# Side-chain preferences of a nanobody against a YdeI/OmpD-associated protein

Target, a bacteriocin-protection protein of the YdeI/OmpD-associated family: MTEKELKTFCPTSRQHWRKWLQEHHASQQSVWLIYYKKKSGRPTVGYSEAVDEALCFGWIDSQAKPIDEETYRQFFSRRKPRSTWSKVNKEKVARLIAEGLMTPAGLNCIDAAKSNGSWTILDEVEALLLPPDLEQALLQSPPAKSYFLSLSRSDKRNMLQWLVLAKRPATRQRRMAELVELAGQQLKPAQFRGRKKNAKPDAPA

Starting nanobody (VHH): QLQLVESGGGLVQAGGSMRLSCAASRNLNNYFIGWHRQAPGKQRELVAKINLYSTDVADSVKGRFTISRDNTKNTVYLQMNSLKVEDTAVYYCAAAHVSNIDLYWGQGTQVTVSS

This is the structural model for those sequences.
Amino acid sequence: MTEKELKTFCPTSRQHWRKWLQEHHASQQSVWLIYYKKKSGRPTVGYSEAVDEALCFGWIDSQAKPIDEETYRQFFSRRKPRSTWSKVNKEKVARLIAEGLMTPAGLNCIDAAKSNGSWTILDEVEALLLPPDLEQALLQSPPAKSYFLSLSRSDKRNMLQWLVLAKRPATRQRRMAELVELAGQQLKPAQFRGRKKNAKPDAPA
Amino acid sequence: QLQLVESGGGLVQAGGSMRLSCAASRNLNNYFIGWHRQAPGKQRELVAKINLYSTDVADSVKGRFTISRDNTKNTVYLQMNSLKVEDTAVYYCAAAHVSNIDLYWGQGTQVTVSS
């Protein structure tokens, strides 16, 4: 499928978006959802509502992008089986389950994540628990340990996530070595320095 | 494991009132809680929800139904006023844990509204 054939959809309500998902969640891989901004006064779906409905069908959002003065778009796609689950998204699906809105497609994505370990892989990261190998490496460098512990919750979480999500032992070892060496120099890995992040209300995965 | 037990259902005349209770075997602070109903031949539908911050009811019952909780008794209530024949259904309480998403249902309690 070429970029010229990628679908867009501009729902007029939460229910209009849910109907699209009911009809297309299994046959389409992705869609650009078009929102009207509040100032336009045009019928649209709320951002939080759109994310909620996507979760009900095993879909996930990405970064929103402006189109013009009255509209912006957001990419929605099927959640990949090994994508991770944030605390925020777990709480959303718990609420949606209690409200009776989750579909079998959404539940199957959660079951797959539980079965392959992706559901729980970030639990210790969210609790800021140090993996034993990182803890041992930091013990061997008191300046690195002191620096790491002084970092903000956000910095600690992001660096722990970076380490934990390494798929191969060699990659994990390289990331751990980089993290500890730089911490001994009172530095974060380059990707975490001076980062400017667009404000977004949604959590990853 | 969380256990939920509904009570308070029965027969009531149209225009009447009834209060349902959902007694939980443990504290519900880490749960999203909803009251659902299923009329004969219909799909189960959410009628009210409550969490630590807020309550809400479905549009079809707004102004007539109120959801509340008593944390000292681990109990959630559904106050149903101005009852209509179309409110006749089995009413279920449901709770989903905020982090592991385990879902628990009560056994249901019948509400019958006669004209």

The site is largely helical, comprising the target's stretch from K90 to E99 together with K114 and W119. In the starting design, binder F32 in CDR1 lies against target E91, A94 and R95. Framework H36 hydrogen-bonds to the backbone of target A98. It also joins framework L46 and CDR2 residue K49 around target E99, with which K49 forms a salt bridge. From CDR3, A96, I101 and L103 gather around target I97, while N100 and I101 reach target K114.

All structures here, and all gains, losses and neutral effects, are computed estimates rather than measurements. Numbering is sequential along each chain and follows no antibody scheme. Each step makes one binder mutation in the incumbent, the best design so far, and is judged against it.

## CDR3 beside target K114

Step 1 introduces N100T in CDR3, and predicted binding is greatly improved. Asparagine and threonine both make a backbone hydrogen bond to target K114, so the contacts do not explain the gain. One possibility is that the β-branched threonine restricts the loop to a shape that suits the site. The T100 variant becomes the incumbent.

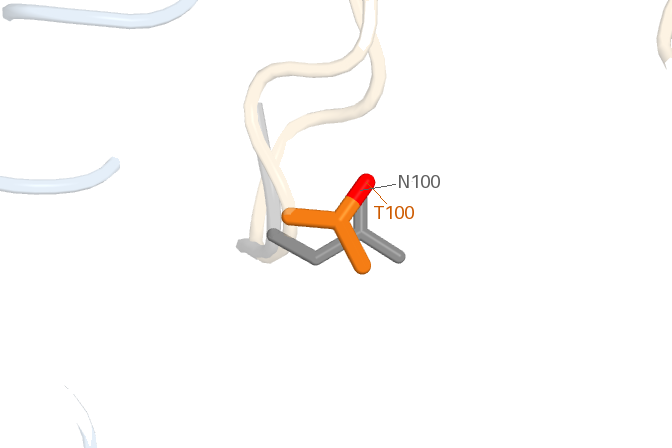
Close-up of N100T, with the old side chain gray and the new one orange; target residues, blue in close-ups, are too distant to be drawn here. Only one of the repeated predictions is pictured each time, with dashes for its possible hydrogen bonds; the discussion ignores those that don't recur across predictions.

## CDR1 and CDR3 along the E91–E99 helix

In step 2, the CDR1 mutation F32L has a large negative predicted effect. Phenylalanine rests on target E91, A94 and R95, whereas the leucine variant cannot be placed reliably on the target. A flat ring plausibly covers the alanine and the aliphatic stems of its charged neighbours better than a smaller, branched side chain does. F32 stays.

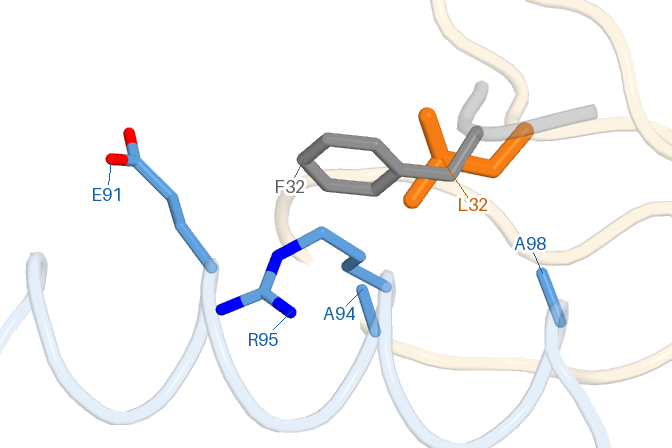
F32L with target E91, A94, R95 and A98.

Step 3 makes G34Y, also in CDR1, and predicted binding is sharply reduced. Glycine only grazes target A98, and with tyrosine no dependable model of the complex emerges. The likely reading is that the helix passes too close to leave room for an aromatic ring, and the incumbent keeps its glycine.

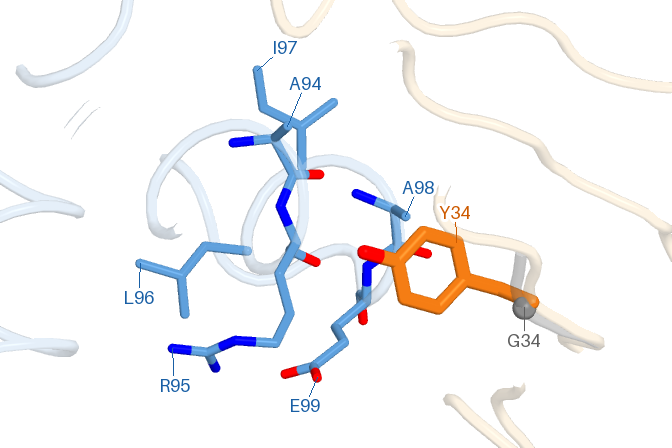
G34Y laid onto the earlier design's pose, with target residues A94 through E99.

With F32H in step 4, predicted binding is again greatly reduced. Histidine keeps the packing against target A94 and R95 but trades the packing on E91 for a hydrogen bond to that residue's backbone. The new bond apparently does not compensate for a smaller, more polar ring. Together with the leucine result, this suggests that both ring shape and nonpolar surface matter, and F32 is retained.

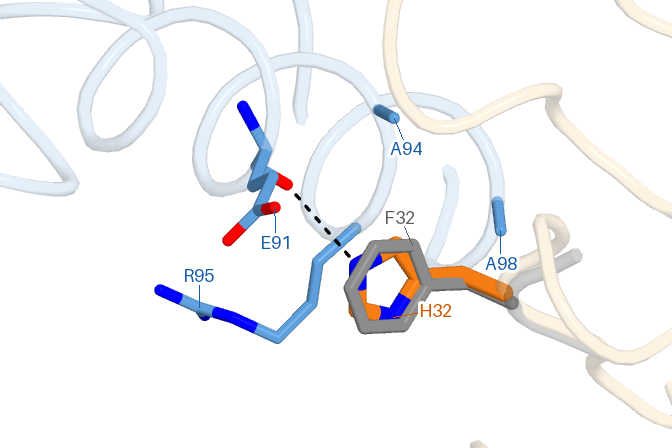
F32H beside target E91, A94, R95 and A98.

Step 5 places L103W near the end of CDR3, with a strongly negative predicted effect. Leucine sits against target I97, while the tryptophan variant has no well-defined binding orientation. The indole may be too bulky for the space beside the helix. The mutation is not carried forward.

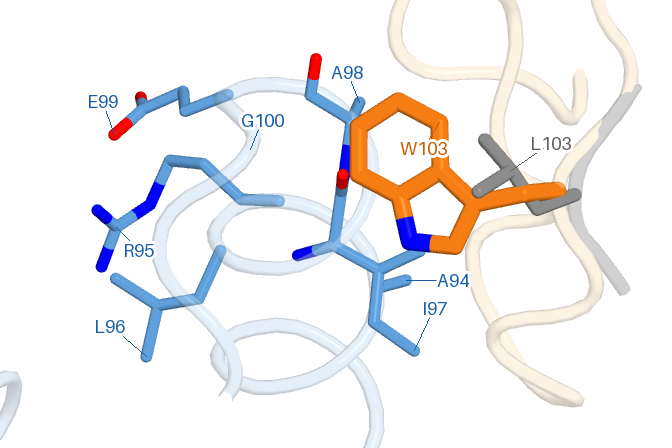
L103W overlaid on the earlier design's pose, with target residues A94 through G100.

In step 6, V98S in CDR3 improves predicted binding. Valine and serine each make only marginal contact with target K90, E91 and A94, so no new interaction accounts for the change. A small polar side chain may be better suited than a hydrophobic one to this charged edge of the site. S98 joins T100 in the incumbent.

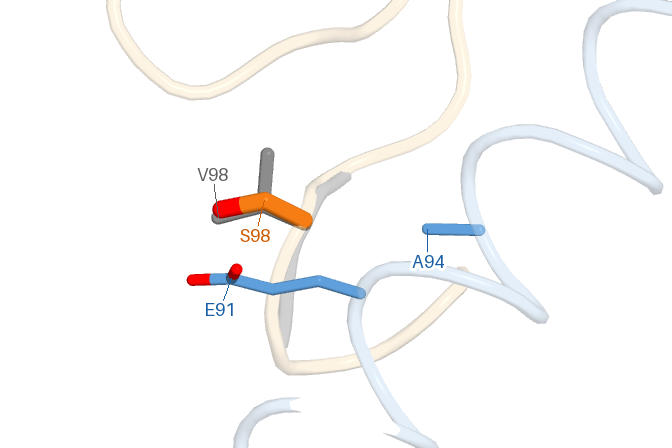
V98S near target E91 and A94.

## CDR3 against target I97

Step 7 tests L103V, and the predicted effect is large and negative. Valine still lies against target I97, as leucine does, which leaves the loss unexplained by the contacts. Branching next to the backbone could alter the local conformation or the angle of packing. The incumbent keeps L103.

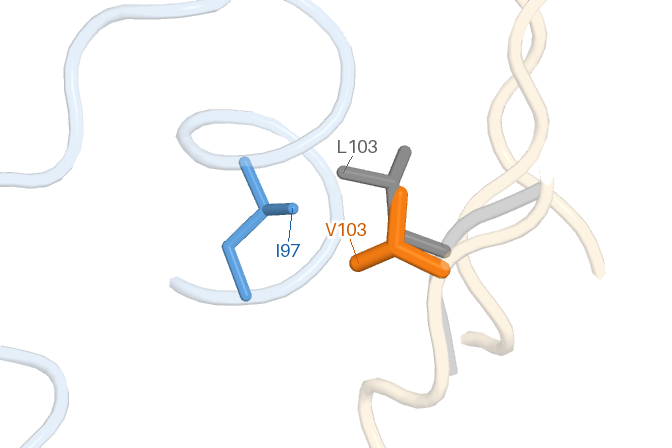
L103V next to target I97.

Step 8 applies L103W to the incumbent that now carries S98, and predicted binding is greatly reduced. As in step 5, the contact between leucine and target I97 gives way to a complex too uncertain to interpret. Serine at binder position 98 evidently does not help accommodate the large ring, and the variant is set aside.

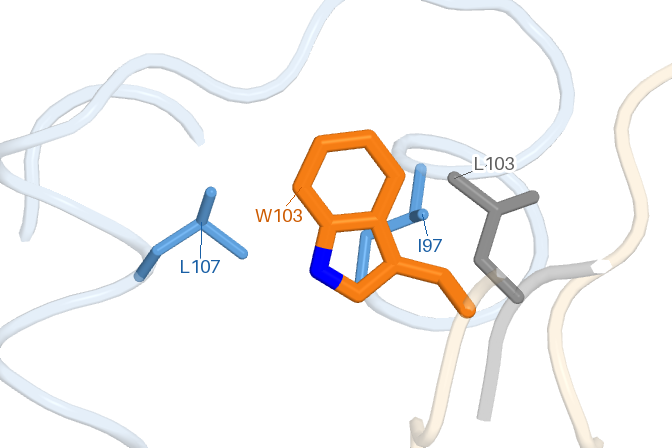
L103W with target I97 and L107.

## CDR3 between target A94 and W119

The mutation in step 9 is I101L, which strongly reduces predicted binding. In the incumbent, this CDR3 isoleucine touches target V93, A94, I97, I110, K114 and W119, a mostly hydrophobic patch. The leucine variant yields no trustworthy placement. Because the two side chains are isomers, shape is a more likely cause than size or hydrophobicity. The incumbent stands.

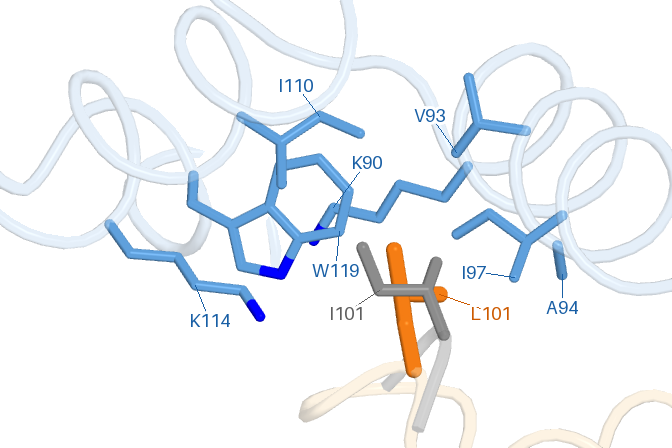
I101L among target K90, V93, A94, I97, I110, K114 and W119.

Step 10, I101R, also has a large negative predicted effect. Where isoleucine fits against the hydrophobic patch, arginine leaves the binding geometry unresolved. A long cationic side chain is presumably hard to accommodate on a nonpolar surface bordered by target K90 and K114. It is not adopted.

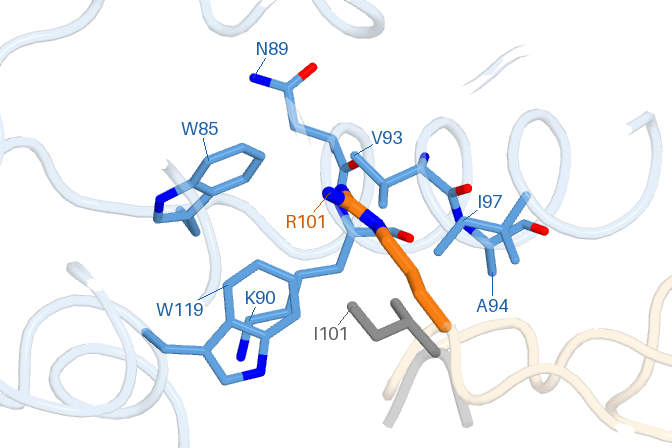
I101R laid onto the earlier design's pose, with target W85, N89, K90, V93, A94, I97 and W119.

Step 11 makes I101A, and predicted binding is improved. Alanine retains the packing against target A94 and W119 but gives up that against V93, I97, I110 and K114. Elsewhere in the loop, binder S99 gains a backbone hydrogen bond to target W119, and binder D102 gains a salt bridge with target K114. The smaller side chain may let CDR3 settle where these polar interactions can form, outweighing the lost hydrophobic contact. A101 enters the incumbent alongside S98 and T100.

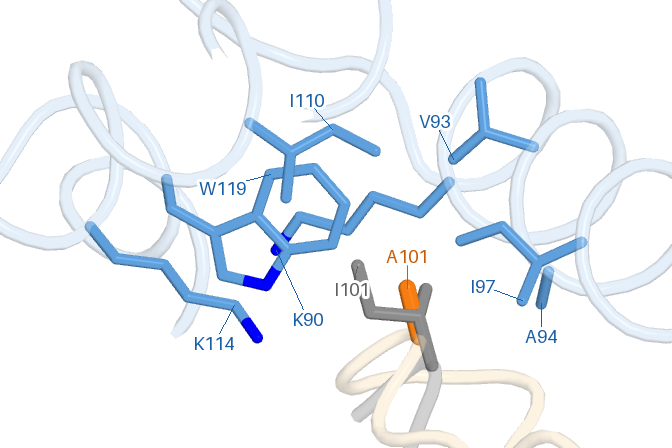
I101A among target K90, V93, A94, I97, I110, K114 and W119.

## CDR1 over target E91 and R95

Step 12 repeats F32L in this new background, where predicted binding is again much reduced. The phenylalanine still covers target E91, A94 and R95, and the leucine variant still lacks a credible bound arrangement. The added CDR3 interactions do not appear to make the ring dispensable, so F32 remains.

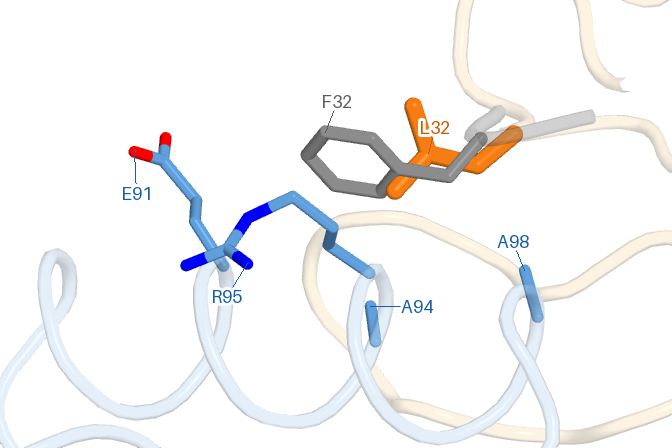
F32L shown against target E91, A94, R95 and A98.

## The CDR3 tip and its flanks

In step 13, S99D leaves predicted binding essentially unchanged. The hydrogen bond to target W119 persists, consistent with its use of the binder's backbone. Aspartate also brings a negative charge close to target D123, although any repulsion seems small or offset. With no advantage shown, the incumbent keeps S99.

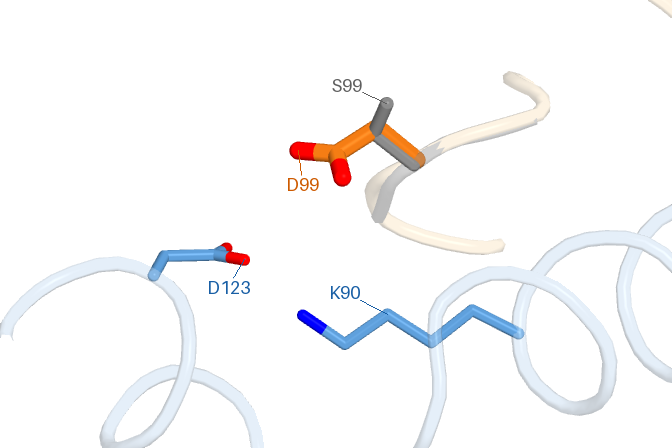
S99D with target K90 and D123.

Step 14 introduces A96M at the base of CDR3, and the predicted effect is strongly negative. The alanine methyl group nestles against target A94, I97 and A98, whereas the methionine variant cannot be positioned with confidence. Those target residues share one face of the helix, and a long side chain would probably push that face away from the nanobody. A96 is retained.

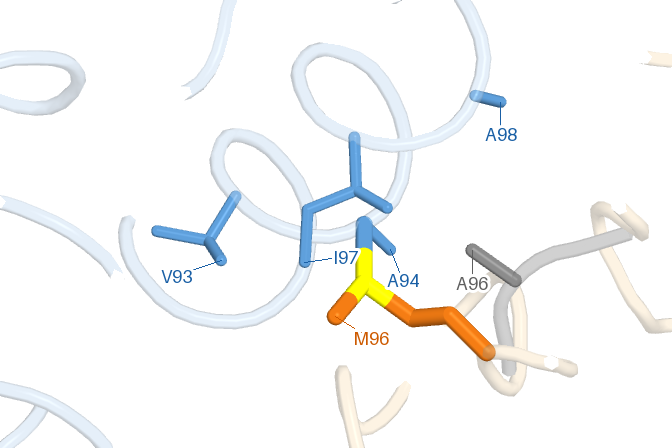
A96M facing target V93, A94, I97 and A98.

Predicted binding is about the same after L103A in step 15. Alanine only brushes target I97, against which leucine packs, and binder A96 also loses its packing on target A98. The leucine contact therefore seems dispensable in this background. Lost bulk alone is thus an unlikely explanation for the valine result, although valine is tested only with I101 present. The incumbent continues with L103.

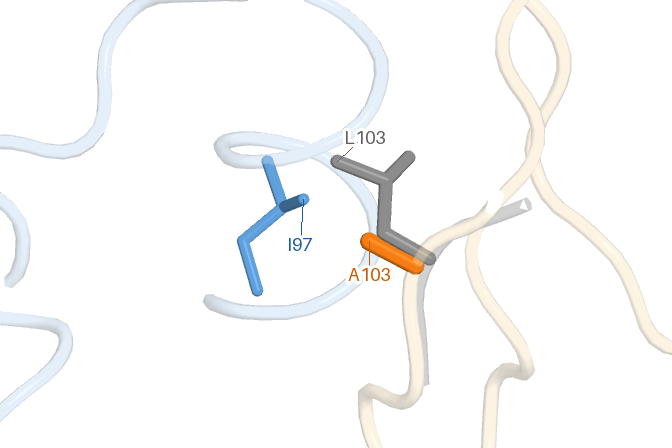
L103A next to target I97.

Step 16 makes A101G, which greatly reduces predicted binding. Alanine contacts target A94 and W119, and without its methyl group the model settles on no reliable complex. Glycine may both remove a useful anchor and loosen the loop. The benefit of shortening isoleucine does not extend to removing the side chain, and A101 stays.

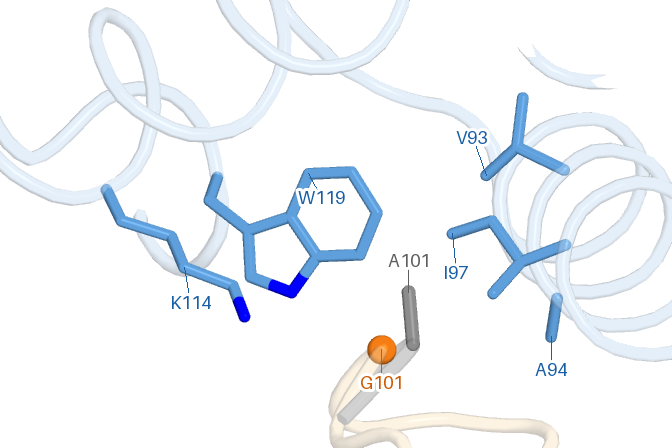
A101G overlaid on the earlier design's pose, with target V93, A94, I97, K114 and W119.

In step 17, S99G has an essentially neutral predicted effect. Glycine preserves the backbone hydrogen bond to target W119, as serine and aspartate do, suggesting that this position contributes mainly through its main chain. The incumbent is not replaced.

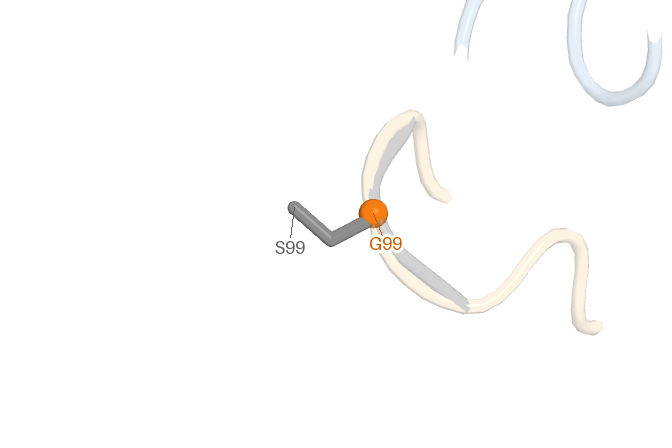
Close-up of S99G, with no target residue near enough to be drawn.

## The whole interface

The best design overall carries V98S, N100T and I101A. Its predicted binding is greatly improved over the start, and its interface is modelled with confidence.

Final nanobody: QLQLVESGGGLVQAGGSMRLSCAASRNLNNYFIGWHRQAPGKQRELVAKINLYSTDVADSVKGRFTISRDNTKNTVYLQMNSLKVEDTAVYYCAAAHSSTADLYWGQGTQVTVSS

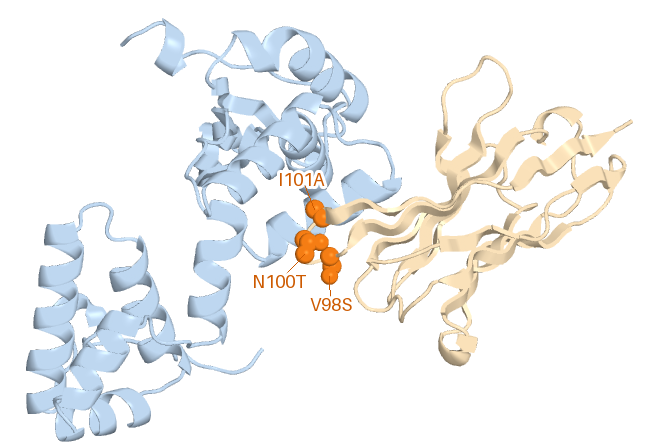
The whole final complex, with the target pale blue, the binder pale orange and the side chains that differ from the start as orange spheres.

The predictions favor a binder that fits closely along the target's E91–E99 helix, with phenylalanine at binder position 32 and the small residues G34 and A96. Binder H36, L46 and K49 surround target E99 in both the starting and final models, though no mutation tests their importance.

In CDR3, the preferred residues are serine at 98, threonine at 100 and alanine at 101. This combination comes with backbone hydrogen bonds from binder S99 to target W119 and from binder T100 to target K114, as well as a salt bridge from binder D102 to that lysine. Position 99 accepts serine, aspartate or glycine, and position 103 accepts leucine or alanine.

The predictions disfavor leucine or histidine at binder position 32, bulky residues at 34 and 96, leucine, arginine or glycine at 101, and valine or tryptophan at 103. Overall, they favor an aromatic ring against the helix and a compact CDR3 whose backbone and aspartate can reach the target.